# Mutating a minibinder against a response regulator

The target is a response regulator from the Terrabacteria group, possibly a single domain of it.

Target sequence: MPRILIADDSPAIRLLVKRHLQTDGHEVVEAADGPEALELGRNESFDLAILDQLMPGLKGIDVLQTWRSEGRDFPVVLLSGVDDHHAVVNSLSEGAADYIRKPFSPTELKARIDRILVTPA

Starting binder sequence: DLLKLAKKVFKKIVKAFKKQIKLDSKDIYDIRMATYLIAEDSKNEKEFKKTIEELFKEVLEELKKEKSQ

In silico complex, binder last:
């Protein structure tokens, strides 16, 4: 069973995503801010992480960069409420597996997640 | 249609939550986003209302923990 980290400081968004992923039997672990997400990825094994870009403490890209600098290489999907071409390019060049704008369809997010999980790097 | 229902439901959720916790503008924006996303993903009114009730029960409890109030 894939084990997925969801990090978003919005309980409404976080729980919506969790609920949708759990329907297919994915195990979901939650983080409410950047520092919590960072520590979870340091201390636990995940098949994929979904990080909101704008979180208290640390941005999603900063968490990703820190994980990579520490040898953590599981795929990461970033969520953003801003459709910024520069932010998209930077995120993919920094090793994000996908970059998804809010608002997003939970069904489409799950499909993108499943595609990444089937196609290991 | 479900989008018109979503507007009514969002307002009811915010009103009900404000009776128990303080909501800032980010909380309200996120509740609105989640409510409308559920409406777009739901097949009918029954499914929408069931999903809303189940999700926002959990959301309220999580917000209570985070706000310690």
């Amino acid at each position: 069973m894939p084990r997925i980290l969801i990090a978003d400081d919005s309980p409404a968004i976080r729980l919506l995503v969790k609920r949708h992923l759990q329907t297919d039997g994915h195990e979901v672990v939650e983080a409410a801010d950047g520092p919590e997400a960072l520590e979870l990825g340091r201390n636990e094994s995940f098949d994929l992480a979904i990080l909101d870009q704008l979180m208290p403490g640390l941005k999603g890209i900063d968490v990703l960069q820190t994980w990579r600098s520490e040898g953590r290489d599981f795929p990461v999907v970033l969520l953003s409420g801003v459709d910024d071409h520069h932010a998209v390019v930077n995120s993919l060049s920094e090793g994000a597996a996908d970059y998804i704008r809010k608002p997003f369809s939970p069904t489409e997010l799950k499909a993108r997640i499943d595609r990444i999980l089937v196609t290991p790097a | 249609d479900l989008l018109k229902l979503a507007k009514k439901v969002f307002k009811k959720i915010v009103k009900a939550f404000k009776k128990q916790i303080k909501l800032d503008s980010k909380d309200i924006y996120d509740i609105r986003m989640a409510t409308y996303l559920i409406a777009e993903d739901s097949k009918n009114e029954k499914e929408f209302k069931k999903t809303i009730e189940e999700l926002f029960k959990e959301v309220l409890e999580e917000l209570k923990k985070e706000k310690s109030q």

All structures and binding outcomes here are computer predictions, not measurements.

## Serine 25 to aspartate

What happens when the binder's serine 25, in helix 2, becomes aspartate?

The mutation is predicted to be tolerated. Neither Ser25 nor Asp25 keeps a steady contact with the target, so the added charge has no obvious partner. The starting design remains the parent sequence, the best so far and the basis for the next candidate.

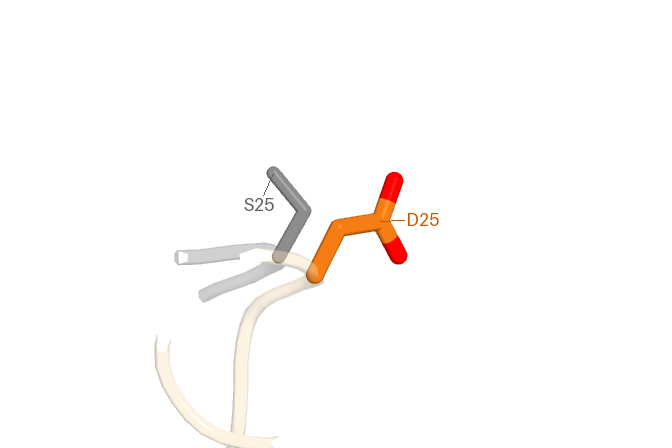
Serine 25 to aspartate, with the old side chain gray and the new one orange; target residues, blue in the close-ups, are too distant to appear here. In every panel, a dashed line is a polar contact in that particular model; the text counts only contacts that most of the models share.

## Lysine 26 to glycine, leucine 55 to glutamine, glutamate 62 to proline

How does the binder fare with one mutation in helix 2 and two in helix 3?

Together they are predicted to be severely damaging. In the parent sequence, Lys26 forms a salt bridge with target Asp9, Leu55 rests on target Leu15 and Leu16, and Glu62 meets target Pro11 and pairs with Arg14. The candidate cannot be placed on the target with confidence, so its contacts are unknown. Glycine and proline tend to destabilize helices and glutamine is more polar than leucine, so any of the three could contribute.

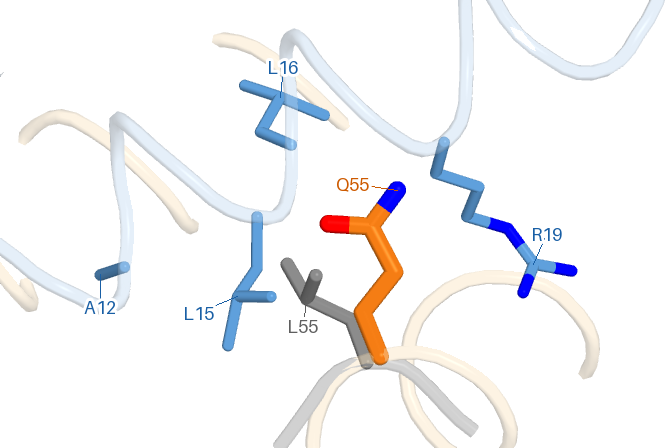
Leucine 55 to glutamine, overlaid on the parent's pose, with target Ala12, Leu15, Leu16 and Arg19.

## Tyrosine 29 to arginine, aspartate 41 to glutamate, leucine 63 to methionine

What follows from these changes across helices 2 and 3?

This set is predicted to be advantageous and becomes the parent sequence. Binder Asp41 hydrogen-bonds only to target Thr107. Glu41, one carbon longer, bonds to His20 and to both the side chain and backbone of Thr107, while lying against Pro106. Binder position 29 has no stable contact either way, and Met63 touches target Pro11 as leucine does. The glutamate's reach is the likeliest explanation, although it is not tested alone.

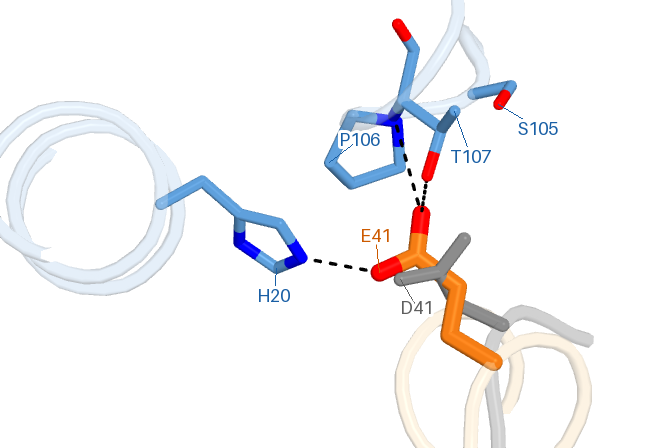
Aspartate 41 to glutamate, with target His20, Ser105, Pro106 and Thr107.

## Glutamate 62 to valine

How does a small hydrophobic residue compare with an acid at this helix 3 position?

Valine is predicted to be advantageous, and it is carried forward. Binder Glu62 touches target Pro11 and forms a salt bridge with Arg14. Val62 gives up the bridge but sits against both Pro11 and Leu15. This largely nonpolar spot seems to suit a compact, uncharged side chain, and exposed salt bridges often contribute little because water competes for the charges.

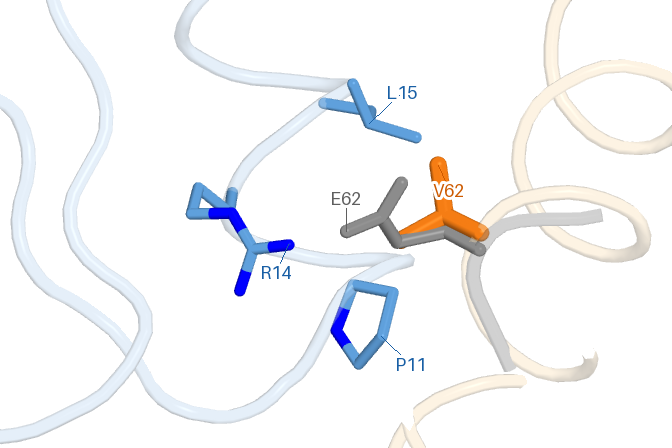
Glutamate 62 to valine, with target Pro11, Arg14 and Leu15.

## Alanine 34 to valine

What does a larger side chain do in the middle of helix 2?

The prediction is that it is advantageous, so Val34 joins the parent sequence. Binder Ala34 reaches only target Ala12, whereas valine also meets Ile13 and Leu16. Its extra methyl groups probably fill hydrophobic space that alanine leaves empty. Nearby, binder Met33 loses contact with target Ile13, and binder Leu37 with target Pro106.

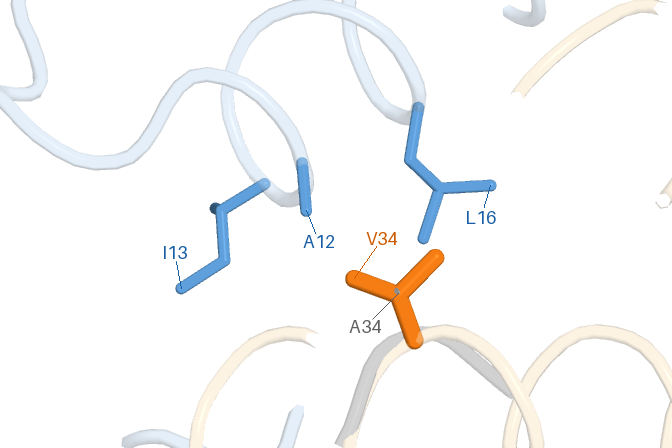
Alanine 34 to valine, with target Ala12, Ile13 and Leu16.

## Aspartate 24 to threonine

Does the charge in the loop before helix 2 matter?

Removing it is predicted to be tolerated, with no real gain. Neither Asp24 nor Thr24 of the binder engages the target steadily, and the parent sequence keeps its aspartate.

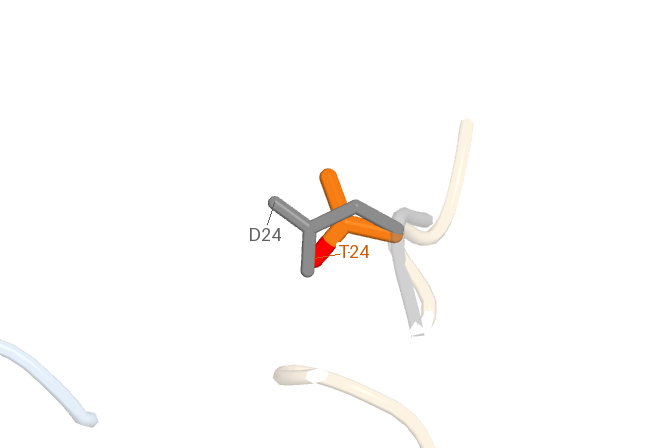
Aspartate 24 to threonine, with no target residue near enough to show.

## Valine 34 to isoleucine, glutamate 54 to aspartate, leucine 55 to histidine

What is the joint effect of three mutations facing the target helix that carries Leu16?

The combination is predicted to be damaging. Binder Ile34 keeps valine's partners, but the shorter Asp54 only grazes target Arg19 and loses the salt bridge. His55 retains leucine's contacts with target Leu15 and Leu16, and adds packing and hydrogen bonds with Arg19 and Ala12, the latter through its backbone.

Meanwhile binder Leu37 comes off target Leu16, and binder Val59 off Leu15. The new bonds may not repay the cost of putting a polar ring on a hydrophobic patch, though the cause is not isolated.

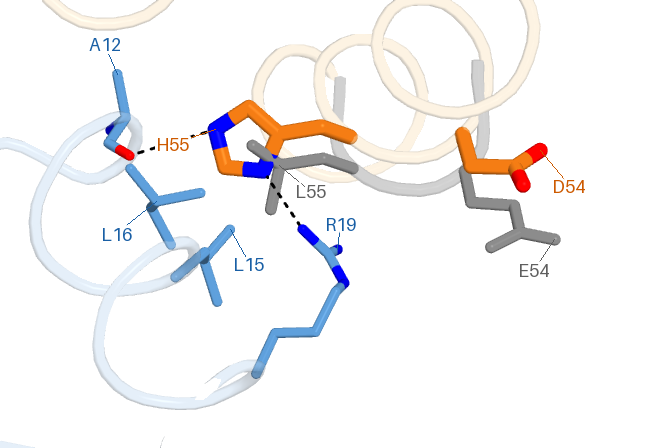
Leucine 55 to histidine and glutamate 54 to aspartate, with target Ala12, Leu15, Leu16 and Arg19.

## Lysine 4 to proline, leucine 37 to arginine, glutamate 41 to aspartate

How does the design respond to one change in helix 1 and two in helix 2?

These mutations are predicted to be damaging. Binder Arg37 lies against target Pro103 and Phe104, leaving leucine's partner Leu16. Asp41 merely brushes target Pro106 and Thr107, without glutamate's hydrogen bonds to His20, Ser105 and Thr107, which again suggests that length matters here. Binder position 4 is away from the target, but proline could disturb helix 1.

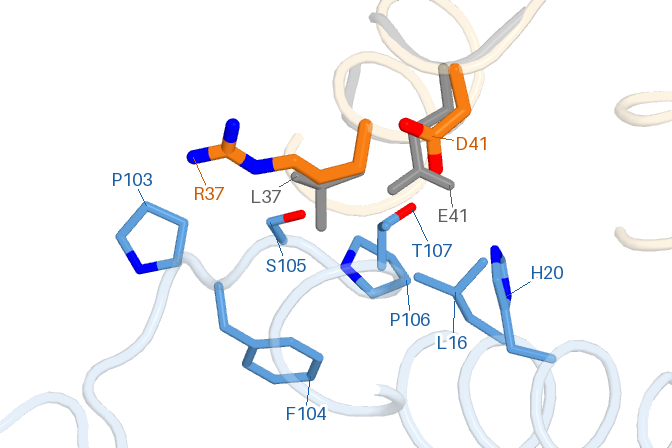
Glutamate 41 to aspartate and leucine 37 to arginine, with target Leu16, His20 and Pro103 through Thr107.

## Valine 62 to threonine

What happens when a hydroxyl replaces one of this valine's methyl groups?

Threonine is predicted to be tolerated, though valine stays in the parent sequence. Binder Thr62 holds on to target Pro11 but not Leu15, and binder Glu41 loses its bond to target Ser105. Valine's earlier advantage may therefore owe more to being compact and uncharged than to touching Leu15.

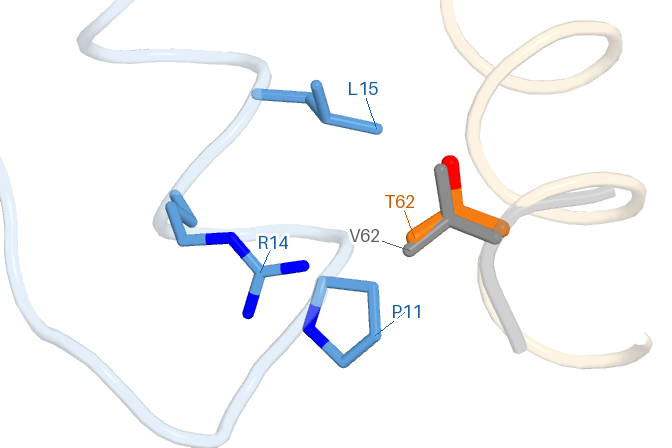
Valine 62 to threonine, with target Pro11, Arg14 and Leu15.

## Valine 34 to tyrosine

How does an aromatic ring fare at this helix 2 position?

It is predicted to be highly damaging. Binder Tyr34 still touches target Ile13 and Leu16 but loses Ala12. Its neighbors suffer too: binder Asp30 stops packing against target Ser10 and Ile13, and binder Leu37 leaves Leu16. A new salt bridge from binder Glu58 to target Arg19 does not compensate. The space seems large enough for valine but too tight for tyrosine.

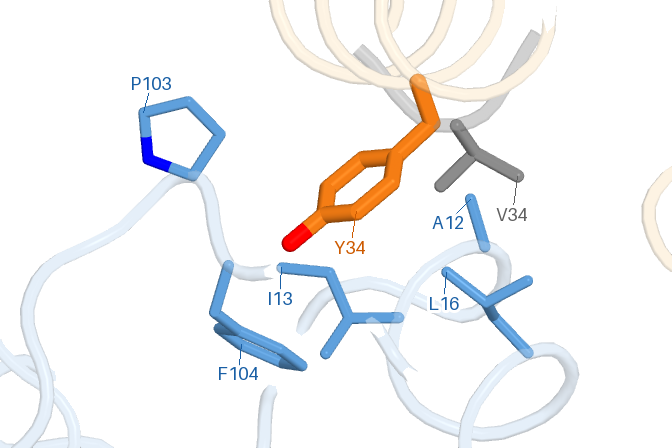
Valine 34 to tyrosine, with target Ala12, Ile13, Leu16, Pro103 and Phe104.

## Glutamine 20 to aspartate

What does an added negative charge do in helix 1?

The change is predicted to be tolerated and is not carried forward. Binder position 20 has no lasting target contact with either residue. The bond from binder Glu41 to target Ser105 disappears again, apparently at little cost.

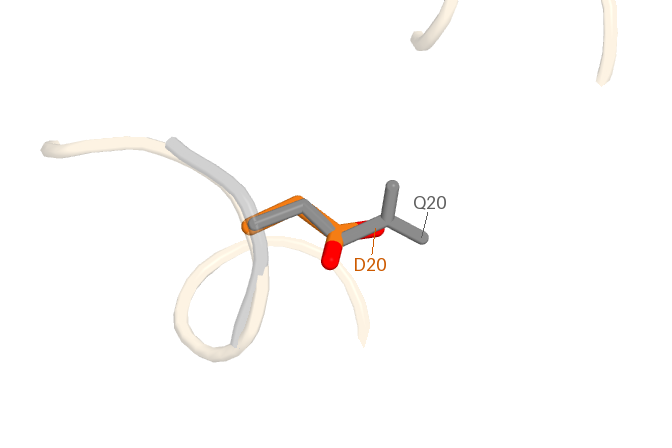
Glutamine 20 to aspartate, with no target residue within range.

## Lysine 18 to serine, glutamate 58 to aspartate, valine 62 to threonine

What comes of combining a helix 1 mutation with two in helix 3?

All three together are predicted to be tolerated, leaving the parent sequence unchanged. Binder position 18 stays clear of the target. Asp58 only skims target Leu15, on which Glu58 rests, and Thr62 again keeps just Pro11. These particular contacts with Leu15 appear dispensable.

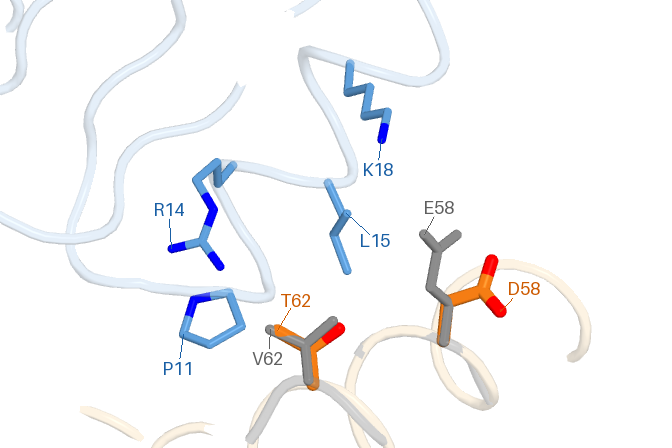
Valine 62 to threonine and glutamate 58 to aspartate, with target Pro11, Arg14, Leu15 and Lys18.

## Lysine 26 to leucine, valine 34 to isoleucine, leucine 37 to arginine

How does the binder respond to three mutations along helix 2?

This candidate's mutations are predicted to be severely damaging. Binder Leu26 cannot make lysine's salt bridge with target Asp9, and Arg37 touches target Pro106 in place of Leu16. Ile34 keeps the same partners as valine. Elsewhere, binder Arg29 comes close to the similarly charged target Lys102, and binder Val59 loses target Pro11. Lost charge pairing and poorer hydrophobic packing plausibly add up, but their shares cannot be separated.

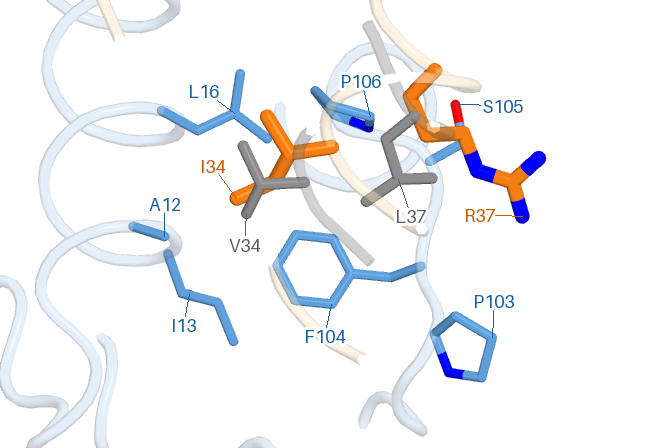
Valine 34 to isoleucine and leucine 37 to arginine, with target Ala12, Ile13, Leu16 and Pro103 through Pro106.

## Glutamate 58 to aspartate

What does shortening this helix 3 acid do by itself?

Alone, it is again predicted to be tolerated. Binder Asp58 hardly reaches target Leu15, so glutamate's packing there probably adds little. The parent sequence retains Glu58.

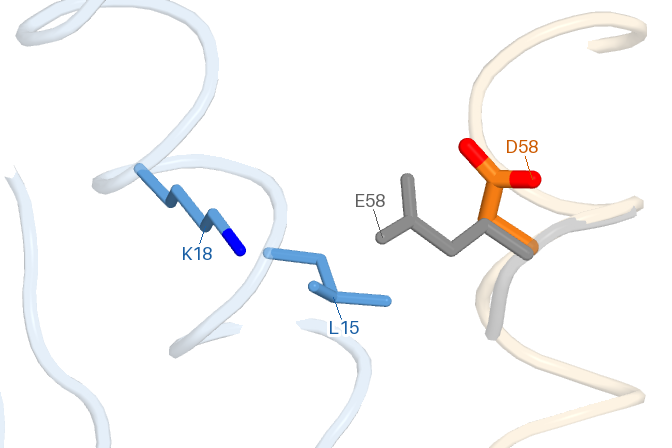
Glutamate 58 to aspartate, with target Leu15 and Lys18.

## Tyrosine 36 to phenylalanine

Does this hydroxyl group in helix 2 play a part?

Its loss is predicted to be tolerated, without improving on the parent sequence. Although binder position 36 adjoins Leu37, neither ring makes steady contact with the target.

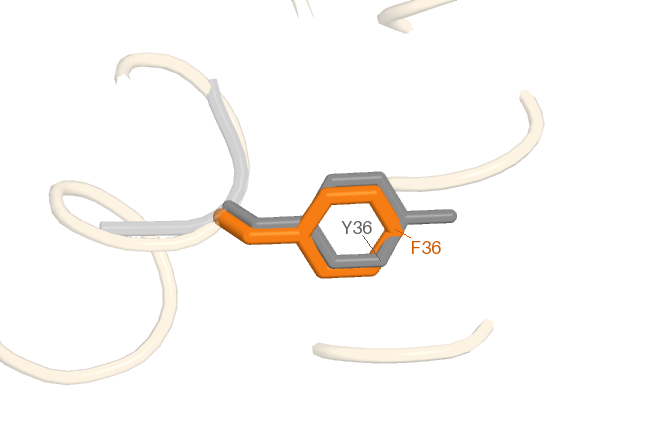
Tyrosine 36 to phenylalanine, with no target residue close enough to draw.

## Isoleucine 38 to methionine, leucine 55 to histidine, methionine 63 to histidine

What happens when these hydrophobic residues in helices 2 and 3 are exchanged?

The exchange is predicted to be damaging. Each keeps its packing partners on the target: Leu16 for binder Met38, Leu15 and Leu16 for His55, and Pro11 for His63. His55 also bonds to the backbone of target Ala12, which binder Phe56 now touches. However, binder Leu37 loses target Leu16, and binder Glu41 loses its bonds to target Ser105 and the Thr107 backbone. Both candidates with His55 displace Leu37, hinting at a poor fit, but both carry other mutations.

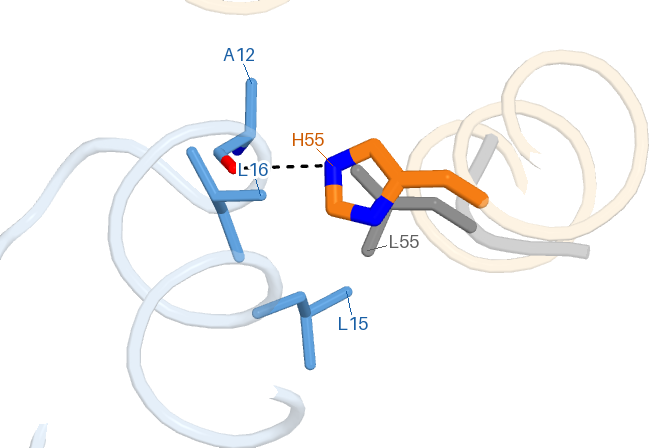
Leucine 55 to histidine, with target Ala12, Leu15 and Leu16.

## Isoleucine 38 to valine

How much does one carbon matter at this helix 2 position?

Trimming it is predicted to be tolerated, and the parent sequence stands. Binder Val38 scarcely meets target Leu16, against which Ile38 packs. Binder Val34, Leu37 and Leu55 still cover that leucine, which may explain the indifference.

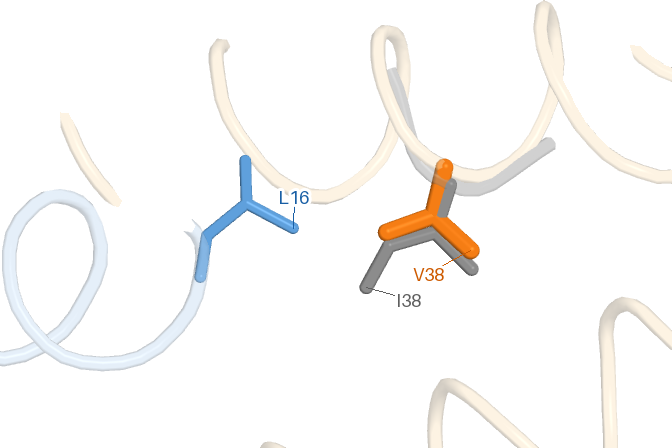
Isoleucine 38 to valine, with target Leu16.

## Glutamate 54 to arginine, phenylalanine 56 to asparagine, glutamate 66 to aspartate

What is the effect of three mutations along helix 3?

They are predicted to be strongly damaging. Binder Arg54 lies against target Arg19, turning a salt bridge into a meeting of like charges. Asp66 loses glutamate's bridge to target Arg14 and only brushes Pro11, while binder Val62 slips off target Leu15. Phe56 has just a glancing contact with target Ala12 and Asn56 has none, but losing the ring could loosen the binder's own core. Repulsion is a plausible cause, though not a proven one.

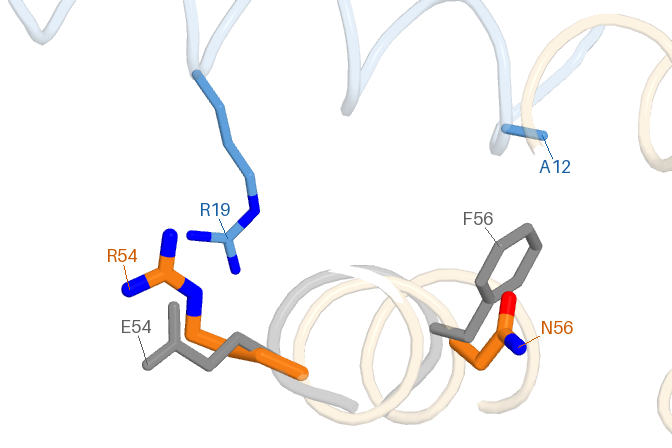
Glutamate 54 to arginine and phenylalanine 56 to asparagine, with target Ala12 and Arg19.

## Glutamate 54 to glutamine

How does a neutral side chain of the same length behave here?

Glutamine is predicted to be tolerated and is not adopted. Binder Gln54 replaces the salt bridge to target Arg19 with a hydrogen bond. Binder Met33 regains target Ile13, and binder Glu41 lets go of target Ser105. A polar group that reaches Arg19 seems sufficient, even without a charge.

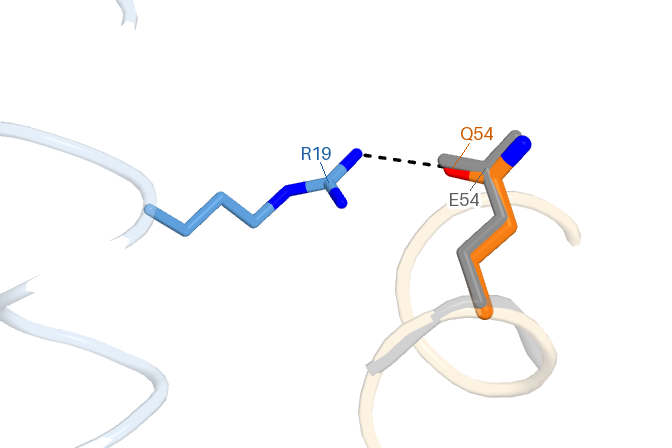
Glutamate 54 to glutamine, with target Arg19.

## What this target wants from a binder

The best design carries Arg29, Val34, Glu41, Val62 and Met63. It is predicted to bind far better than the starting design, with a confidently modelled interface.

Final binder sequence: DLLKLAKKVFKKIVKAFKKQIKLDSKDIRDIRMVTYLIAEESKNEKEFKKTIEELFKEVLEVMKKEKSQ

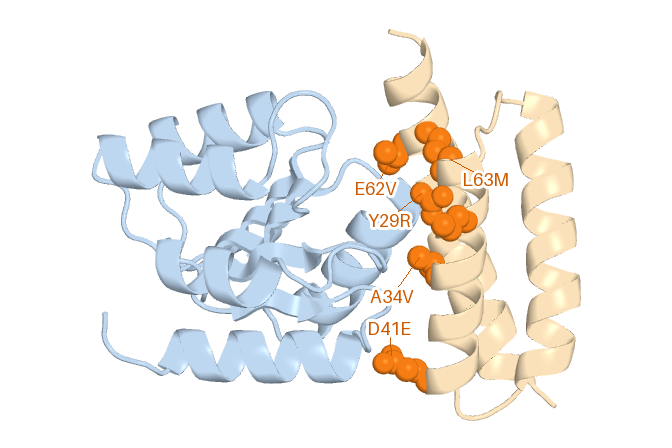
The final complex, with the target pale blue, the binder pale orange and side chains that differ from the start as orange spheres.

The predictions favor a close-fitting hydrophobic surface over target Pro11, Ala12, Ile13, Leu15 and Leu16, supplied by binder Val34, Leu37, Ile38, Leu55, Val59, Val62 and Met63. The clearest preferences are for valine at 34 and a compact, uncharged residue at 62. Positions 38 and 58 accept shorter side chains.

Around that patch, the favored design pairs binder Lys26 with target Asp9, Asp30 with Ser10, and Glu66 with Arg14, while binder Met33 rests on target Lys102 and Pro103. Binder position 41 appears to need glutamate's reach to target His20 and Thr107, and position 54 can meet target Arg19 with glutamate or glutamine.

The predictions argue most directly against tyrosine at binder position 34. On evidence from combined mutations only, they also discourage losing Lys26, placing arginine at 37 or 54, putting polar residues at 55, and introducing proline into a helix.